Q: The target is a YCII-related domain-containing protein: MYIVSLTYHRPLEEVDNHHAEHIAWLKQYFQEGIFIASGRKNPRTGGVILVKSIERARLDSILAQDPFTAVAHYEVTEVALTSASAGFEALTSV

The starting design is an antibody Fv: VH: QVQLVQSGAEVKKPGSSVKVSCKASGGTSSIYSFSWVRQAPGQGLEYLGEVYSIDDVANYNKKFKGRVTITADKSTSTAYMELSSLRSEDTAVYYCARWDFGTGPDGEDKAYWGQGTMVTVSS VL: DVVMTQSPLSLPVTLGQPASISCRSSQSLLGSNGNNDLNWFQQRPGQSPRRLIYKASNRDSGVPDRFSGSGSGTDFTLKISRVEAEDVGVYYCMQDLVVPLTFGQGTKLEIK

Predicted complex (target, then binder):
């Protein structure tokens, strides 16, 4: 599994100009079953995307399509979750 | 199946504000958005804006930015649209629409509309 | 903003006959994923809009197969193969490629 952390480096007004296209990009990869979850950081300084285990080169290609590349930088952490609470067992197989 | 029930009709004076609610019942998608669209009497449809479940961020039609606020409360499955500084040109039926997005290869996108809320702005 | 232009604006049709509505956009609606982000809605008298077609040609769930959408880029068509009494209403095209989402003026379909 990958944890992708986005951090904005432009003002929120400029980020918001790309928001609709960013949502379209997110929806595409949720539809394909590649993205597991996403959310906004609190406070609104960026976002987080949980991505199933795929080849890193494929992940990099997907991230390069994100319209937020103009306004954010990305940190990618690869993790193998080996334990989970009841009801969250699927996290250990992604 | 999602059902959208909107708050009742309102009569408002110029310069005031109105807040319309849209309660969703049913449905299981965690990925959706609520749009607000209005229709003035005898006129077509006009988009005001949208709030997304993915990040709770709203997009606005810039024609209304500064006067419109769109929010959602996940705990009550309710979306809200507030329009301020009302004027007679804002008299319209206000619709909420919910767009449920499918996930995975078998997921289907769904669209639902509320019954509409008449907002009348007169002195 | 993307301008959506419908033709005709008024469409009287004999019951049982075909109907055709045209929609033209001021810019291409072809997205980078190869889909055309064009939707068709029906609004029956006194009712909320109902989506009929999405992505130019896909029928929404529960929509009768007499409704079909076609077209690409800037020119799109909604067809009703055999008009029924329940089809009376106003039909709107809408683009959802760019914000703000924009609608055509509407086409009023009536039984003559």
């Amino acid at each position: 599994m990958y944890i992708v952390s986005l951090t904005y480096h432009r003002p929120l007004e400029e980020v918001d100009n790309h928001h609709a296209e960013h949502i379209a990009w997110l929806k595409q990869y949720f539809q394909e079953g590649i993205f597991i979850a996403s959310g906004r950081k609190n406070p609104r300084t960026g976002g987080v995307i949980l991505v199933k285990s795929i080849e890193r080169a494929r992940l990099d290609s997907i991230l390069a399509q994100d319209p937020f590349t103009a306004v954010a930088h990305y940190e990618v952490t690869e993790v193998a979750l080996t334990s989970a609470s009841a009801g969250f067992e699927a996290l250990t197989s992604v | 199946q999602v059902q959208l029930v909107q708050s009742g009709a309102e009569v408002k004076k110029p310069g005031s504000s109105v807040k319309v609610s849209c309660k969703a019942s049913g449905g299981t998608s965690s990925i959706y958005s609520f749009s607000w669209v209005r229709q003035a009497p005898g006129q077509g449809l006009e988009y005001l804006g949208e709030v997304y479940s993915i990040d709770d961020v709203a997009n606005y039609n810039k024609k209304f930015k500064g006067r419109v606020t769109i929010t959602a409360d996940k705990s009550t499955s309710t979306a809200y649209m507030e329009l301020s500084s009302l004027r007679s040109e804002d008299t319209a039926v206000y619709y909420c629409a919910r767009w449920d997005f499918g996930t995975g290869p078998d997921g289907e996108d769904k669209a639902y509309w509320g019954q509409g809320t008449m907002v009348t702005v007169s002195s | 903003d993307v301008v959506m232009t419908q033709s005709p604006l008024s469409l009287p049709v004999t019951l049982g006959q075909p109907a055709s509505i045209s929609c033209r956009s001021s810019q291409s609606l072809l997205g980078s994923n190869g889909n055309n982000d064009l939707n068709w809605f029906q609004q029956r008298p006194g009712q909320s809009p109902r989506r009929l077609i999405y992505k130019a040609s896909n029928r929404d769930s529960g929509v009768p197969d007499r409704f079909s959408g076609s077209g690409s880029g800037t020119d799109f068509t909604l067809k009703i193969s055999r008009v029924e009494a329940e089809d009376v209403g106003v039909y709107y095209c809408m683009q959802d490629l760019v914000v703000p989402l924009t609608f055509g003026q509407g086409t009023k379909l009536e039984i003559k």

How does it sit on the target?

A: Every structure and binding outcome here is computed, not measured. With each chain numbered sequentially, heavy Tyr52, Ile54, Asp55, Val57 and Asn59 in CDR-H2 cover target His19, Ile23, Leu26 and Arg44. Heavy Ile31 rests against target Phe30, while CDR-H3 meets target Lys27, Phe30 and Gln31.

Q: Is the heavy D109G variant a gain or a loss for binding?

A: A predicted loss. In CDR-H3, Asp109 only grazes target Gln31, and glycine makes no lasting contact. Heavy Asp55 gains a backbone hydrogen bond to target Arg40, so the contacts don't readily explain the decline.

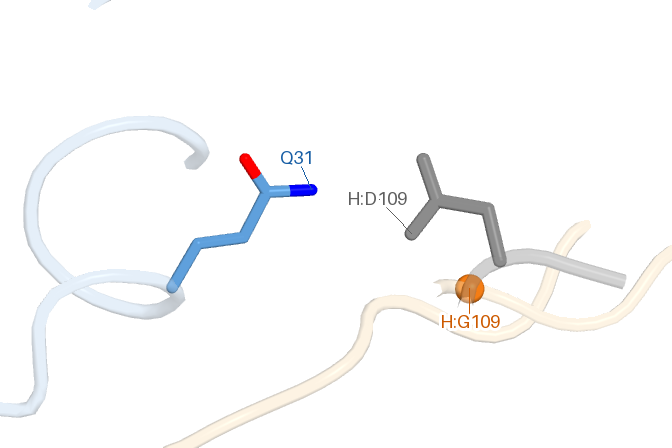
Heavy D109G beside target Gln31, with the old side chain gray, the new one orange and the target's residues blue. Each close-up shows one of several predicted models, with close polar atoms joined by dashes; some don't hold up in repeat predictions, and the text doesn't count them.

Q: What's the binding outcome of heavy D56E?

A: No meaningful shift is predicted. Either acid at this CDR-H2 position only brushes target Arg40, and the parent sequence keeps Asp56.

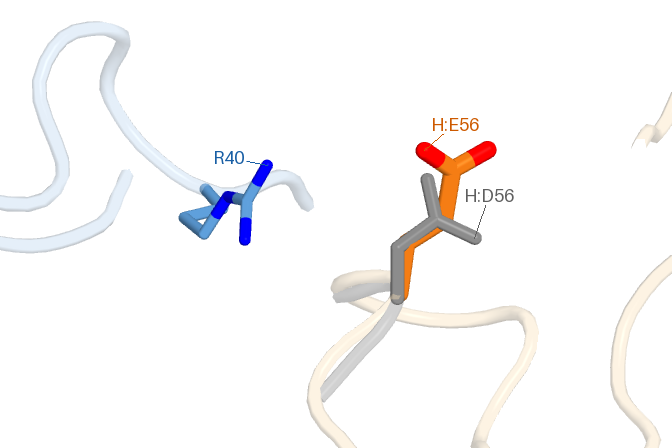
Heavy D56E beside target Arg40.

Q: How would heavy I54V with heavy P105S change engagement with the target?

A: They strengthen modelled engagement, and both enter the parent sequence. The smaller Val54 keeps target Leu26, trades Ile23 for Phe30, and adds a backbone hydrogen bond to target Ser38. In CDR-H3, Ser105 loses proline's faint touch on target Gln31. This variant alone cannot apportion the credit.

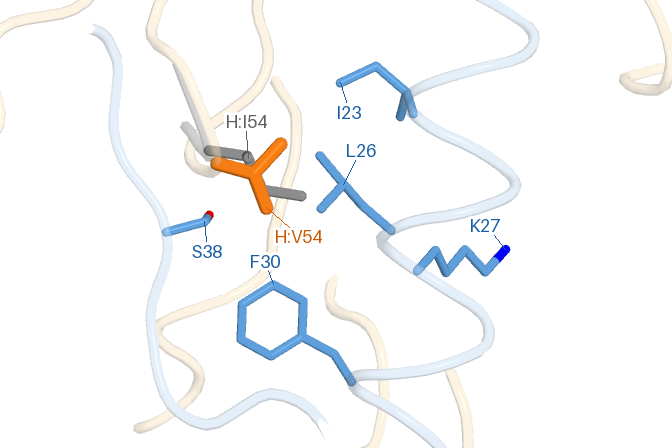
Heavy I54V with target Ile23, Leu26, Phe30 and Ser38.

Q: Is heavy D56Y a gain or a loss, in your view?

A: Seemingly a wash in the predictions, so Asp56 stays. The ring skims target Arg40 just as aspartate does, while heavy Val54 loses its contacts with target Phe30 and Ser38.

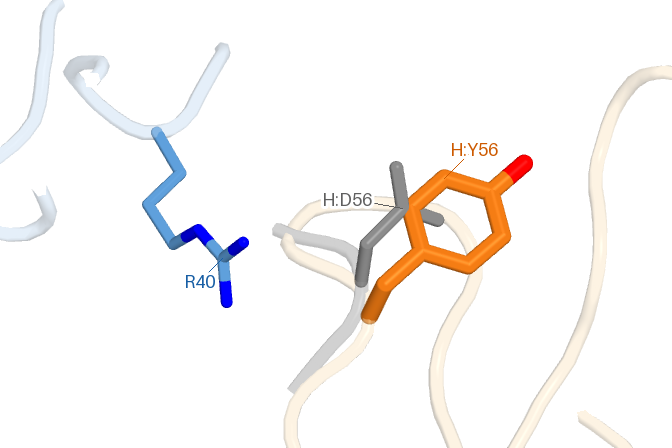
Heavy D56Y beside target Arg40.

Q: What's the outcome of heavy I31A with heavy V57E?

A: No meaningful shift in computed binding, and neither is kept. Ala31 gives up isoleucine's contact with target Phe30. Glu57 retains valine's contacts with target His19 and Arg44 and forms salt bridges to Arg40 and Arg44. A gain may offset a loss, but neither edit is isolated.

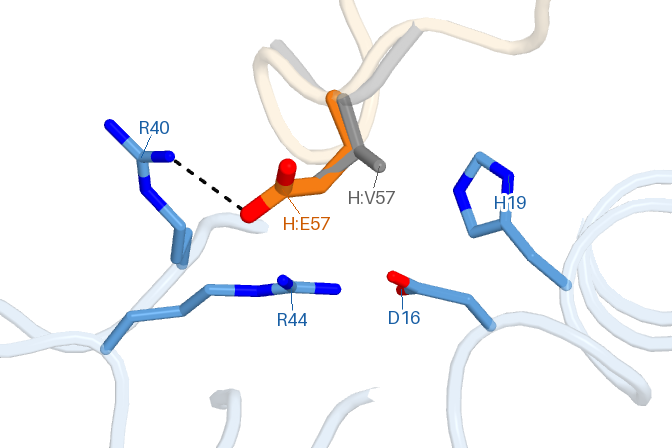
Heavy V57E with target His19, Arg40 and Arg44.

Q: How would the reversal, heavy V54I, change engagement?

A: It weakens predicted engagement. Isoleucine trades target Phe30 for Ile23, and heavy Asp109 loses a hydrogen bond to target Gln31. With heavy Ser105 unchanged, this shows that valine itself helps. The backbone bond to target Ser38 survives, so valine's advantage may lie in its smaller size.

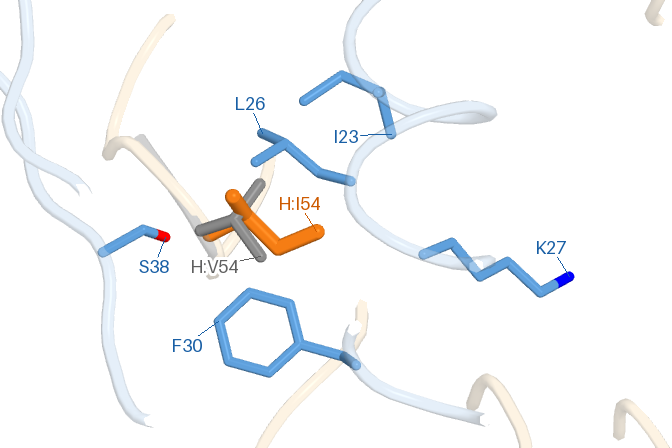
Heavy V54I with target Ile23, Leu26, Phe30 and Ser38.

Q: Would you call heavy I31F a gain or a loss?

A: A predicted gain, and it joins the parent sequence. Where isoleucine in CDR-H1 reaches only target Phe30, phenylalanine lies against Leu26, Lys27 and Phe30. Its broad ring plausibly suits this patch of helix, including the nonpolar stem of lysine.

CDR-H2 also adjusts. Heavy Asp55 gains contact and a backbone hydrogen bond with target Arg40. Heavy Val54 leaves target Phe30 and rests against Ser38 without the hydrogen bond, and heavy Val57 leaves target Arg44.

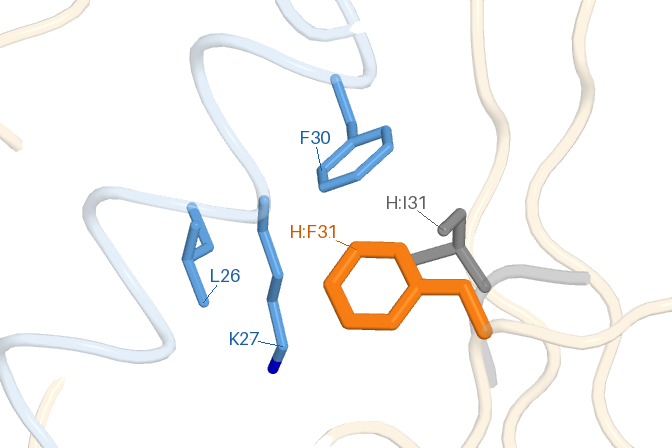
Heavy I31F with target Leu26, Lys27 and Phe30.

Q: What's the binding outcome of heavy G107A with light S32K?

A: No meaningful shift is expected, and neither carries forward. Heavy position 107 grazes target Gln31 either way, while Lys32 in CDR-L1 loses serine's slight touch on target Gln28. Both positions look peripheral.

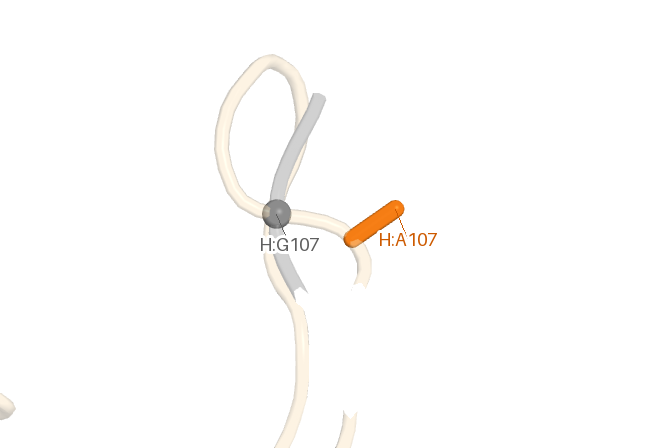
Heavy G107A, with no target residue near enough to draw.

Q: How would heavy F31L with heavy V54H change engagement?

A: They weaken predicted engagement greatly. The parent sequence sets Phe31 against target Leu26, Lys27 and Phe30, and Val54 against target Ser38, but this variant cannot be placed reliably. Leucine may cover too little, or histidine may crowd its site; their effects cannot be separated.

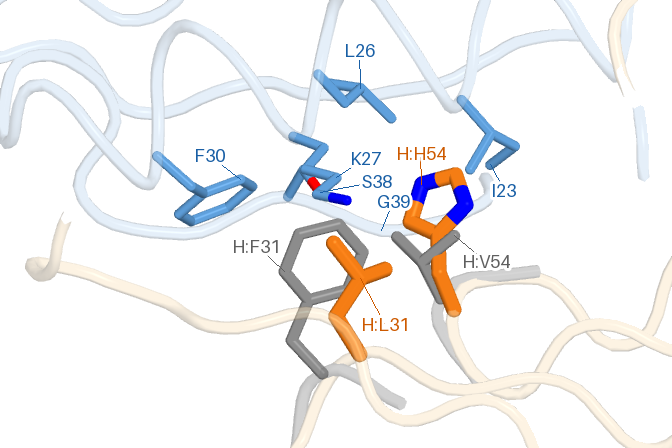
Heavy F31L and V54H with target Leu26, Lys27, Phe30 and Ser38.

Q: Is heavy D55Q a gain or a loss?

A: A large predicted loss. Asp55 hydrogen-bonds to target His19, has a backbone hydrogen bond with Arg40, and nestles against both. With glutamine, the binding geometry becomes uncertain, suggesting that a longer, neutral side chain suits this spot poorly.

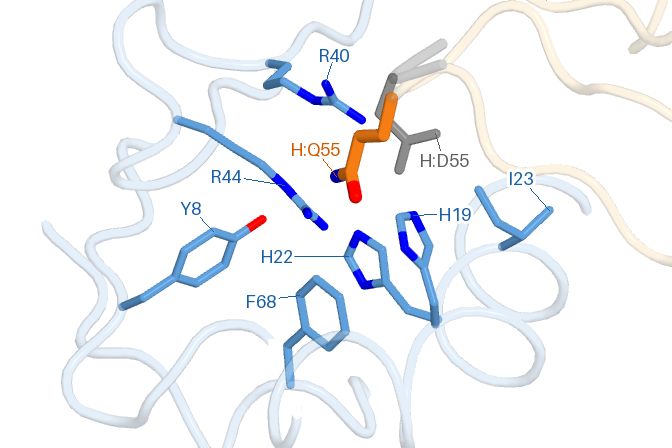
Heavy D55Q with target His19, Ile23, Arg40 and Arg44.

Q: What's the binding outcome of heavy F31Y?

A: A computed reduction. Tyrosine keeps target Lys27 and Phe30 but loses Leu26, perhaps because its hydroxyl fits badly on a nonpolar surface. Heavy Asp55 also loses target Arg40, and heavy Val54 swaps its packing against target Ser38 for a backbone hydrogen bond. New contacts from heavy Val57 to target Arg44 and heavy Asn59 to target His19 apparently don't compensate.

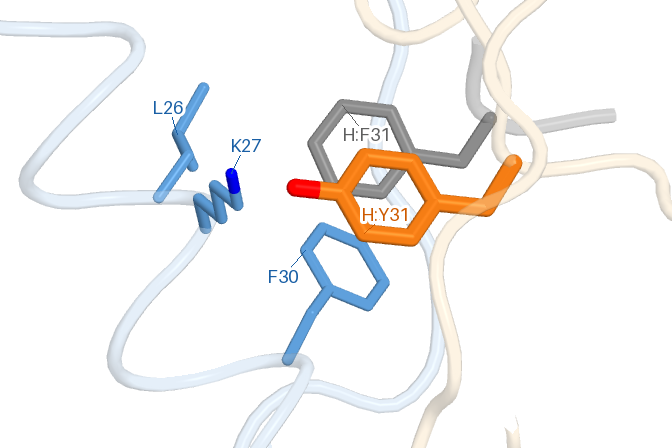
Heavy F31Y with target Leu26, Lys27 and Phe30.

Q: How would heavy V57Q change engagement?

A: It sharply weakens modelled engagement. Glutamine keeps valine's contact with target His19 and adds hydrogen bonds to Asp16 and Arg44, while heavy Asp109 gains one to target Gln31. Heavy Val54 does lose target Ser38, but the contacts don't explain so large a drop.

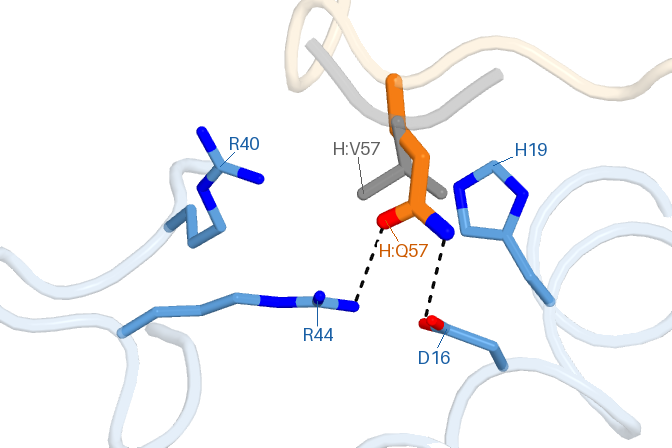
Heavy V57Q with target Asp16, His19 and Arg44.

Q: Is heavy V57T with heavy D109N a gain or a loss?

A: A large loss, as predicted binding goes. Val57 lies against target His19 and Asp109 brushes target Gln31, whereas the variant has no trustworthy placement to compare. Either the added polarity at 57 or the lost charge at 109 could be responsible.

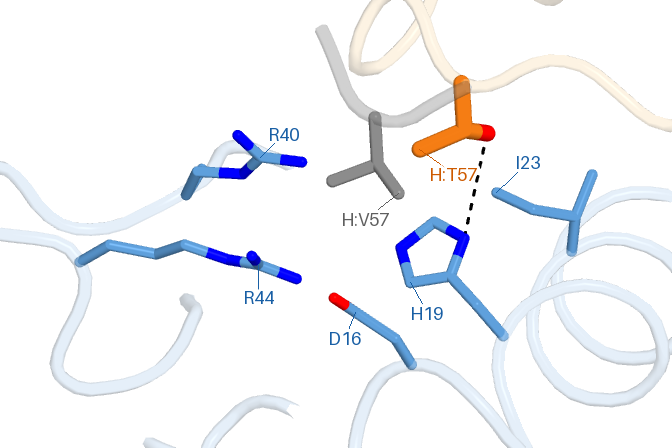
Heavy V57T with target Asp16, His19, Arg40 and Arg44.

Q: What's the binding outcome of heavy G102A?

A: A predicted improvement, which the parent sequence takes up. Gly102 in CDR-H3 only skims target Phe30 and Gln31, while alanine settles against Gln31. Its methyl group may fill a small gap or steady the loop.

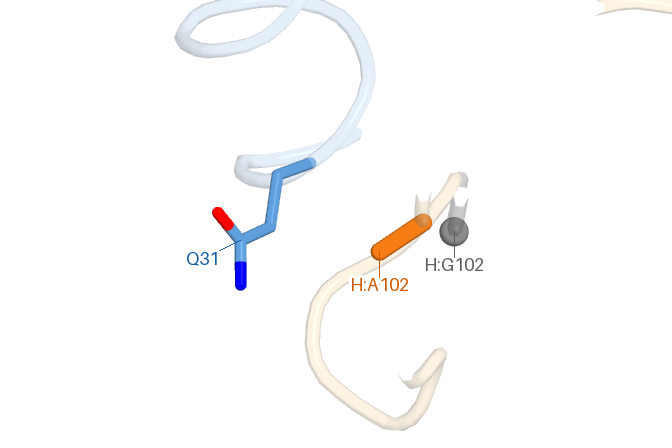
Heavy G102A beside target Gln31.

Q: How would heavy D55S change engagement?

A: It greatly weakens expected engagement. Aspartate's bonds with target His19 and Arg40 give way to an uncertain placement. Since short serine and longer glutamine both fare badly, the negative charge probably matters, perhaps along with aspartate's shape.

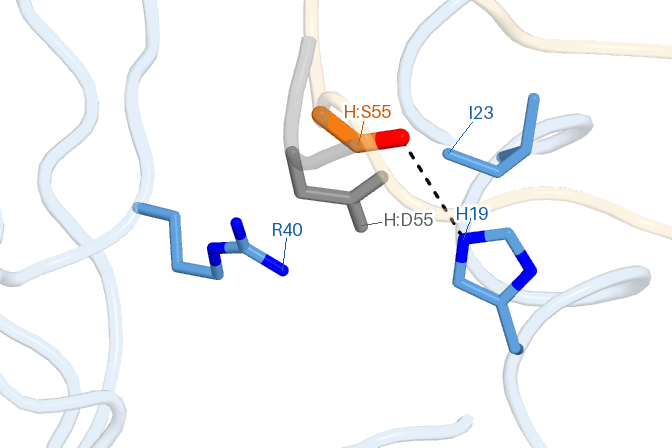
Heavy D55S with target His19, Ile23 and Arg40.

Q: Which design comes out best overall?

A: The one carrying heavy I31F, I54V, G102A and P105S, which has a confidently modelled interface and is predicted to bind far better than the start: VH: QVQLVQSGAEVKKPGSSVKVSCKASGGTSSFYSFSWVRQAPGQGLEYLGEVYSVDDVANYNKKFKGRVTITADKSTSTAYMELSSLRSEDTAVYYCARWDFATGSDGEDKAYWGQGTMVTVSS VL: DVVMTQSPLSLPVTLGQPASISCRSSQSLLGSNGNNDLNWFQQRPGQSPRRLIYKASNRDSGVPDRFSGSGSGTDFTLKISRVEAEDVGVYYCMQDLVVPLTFGQGTKLEIK

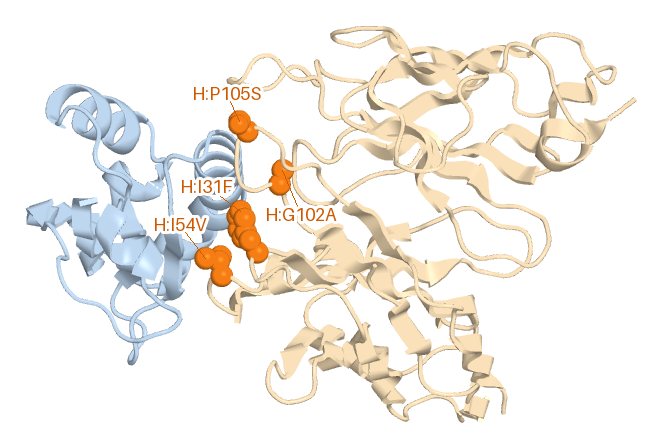
The whole final complex, with the target pale blue, the binder pale orange and the side chains changed from the start as orange spheres.

Q: What does this target want from a binder?

A: The predictions favor a mostly heavy-chain interface, with phenylalanine at heavy 31 across target Leu26, Lys27 and Phe30. In CDR-H2, they favor compact Val54 against target Leu26 and Ser38, acidic Asp55 between target His19 and Arg40, and nonpolar Val57 on target His19. In CDR-H3, they favor small Ala102 against target Gln31.

Heavy Tyr52, Phe101, Thr103 and Gly104 and light Lys55 also line the target helix, though no variant tests them. Heavy Ser105 bonds backbone to backbone with target Gln31, but its own contribution is unresolved.

The predictions argue against neutral replacements for heavy Asp55, and against tyrosine at heavy 31, isoleucine at 54, glutamine at 57 and glycine at 109. Edits at heavy 56 and 107 and light 32 show no benefit, and extra hydrogen bonds alone do not ensure better predicted binding.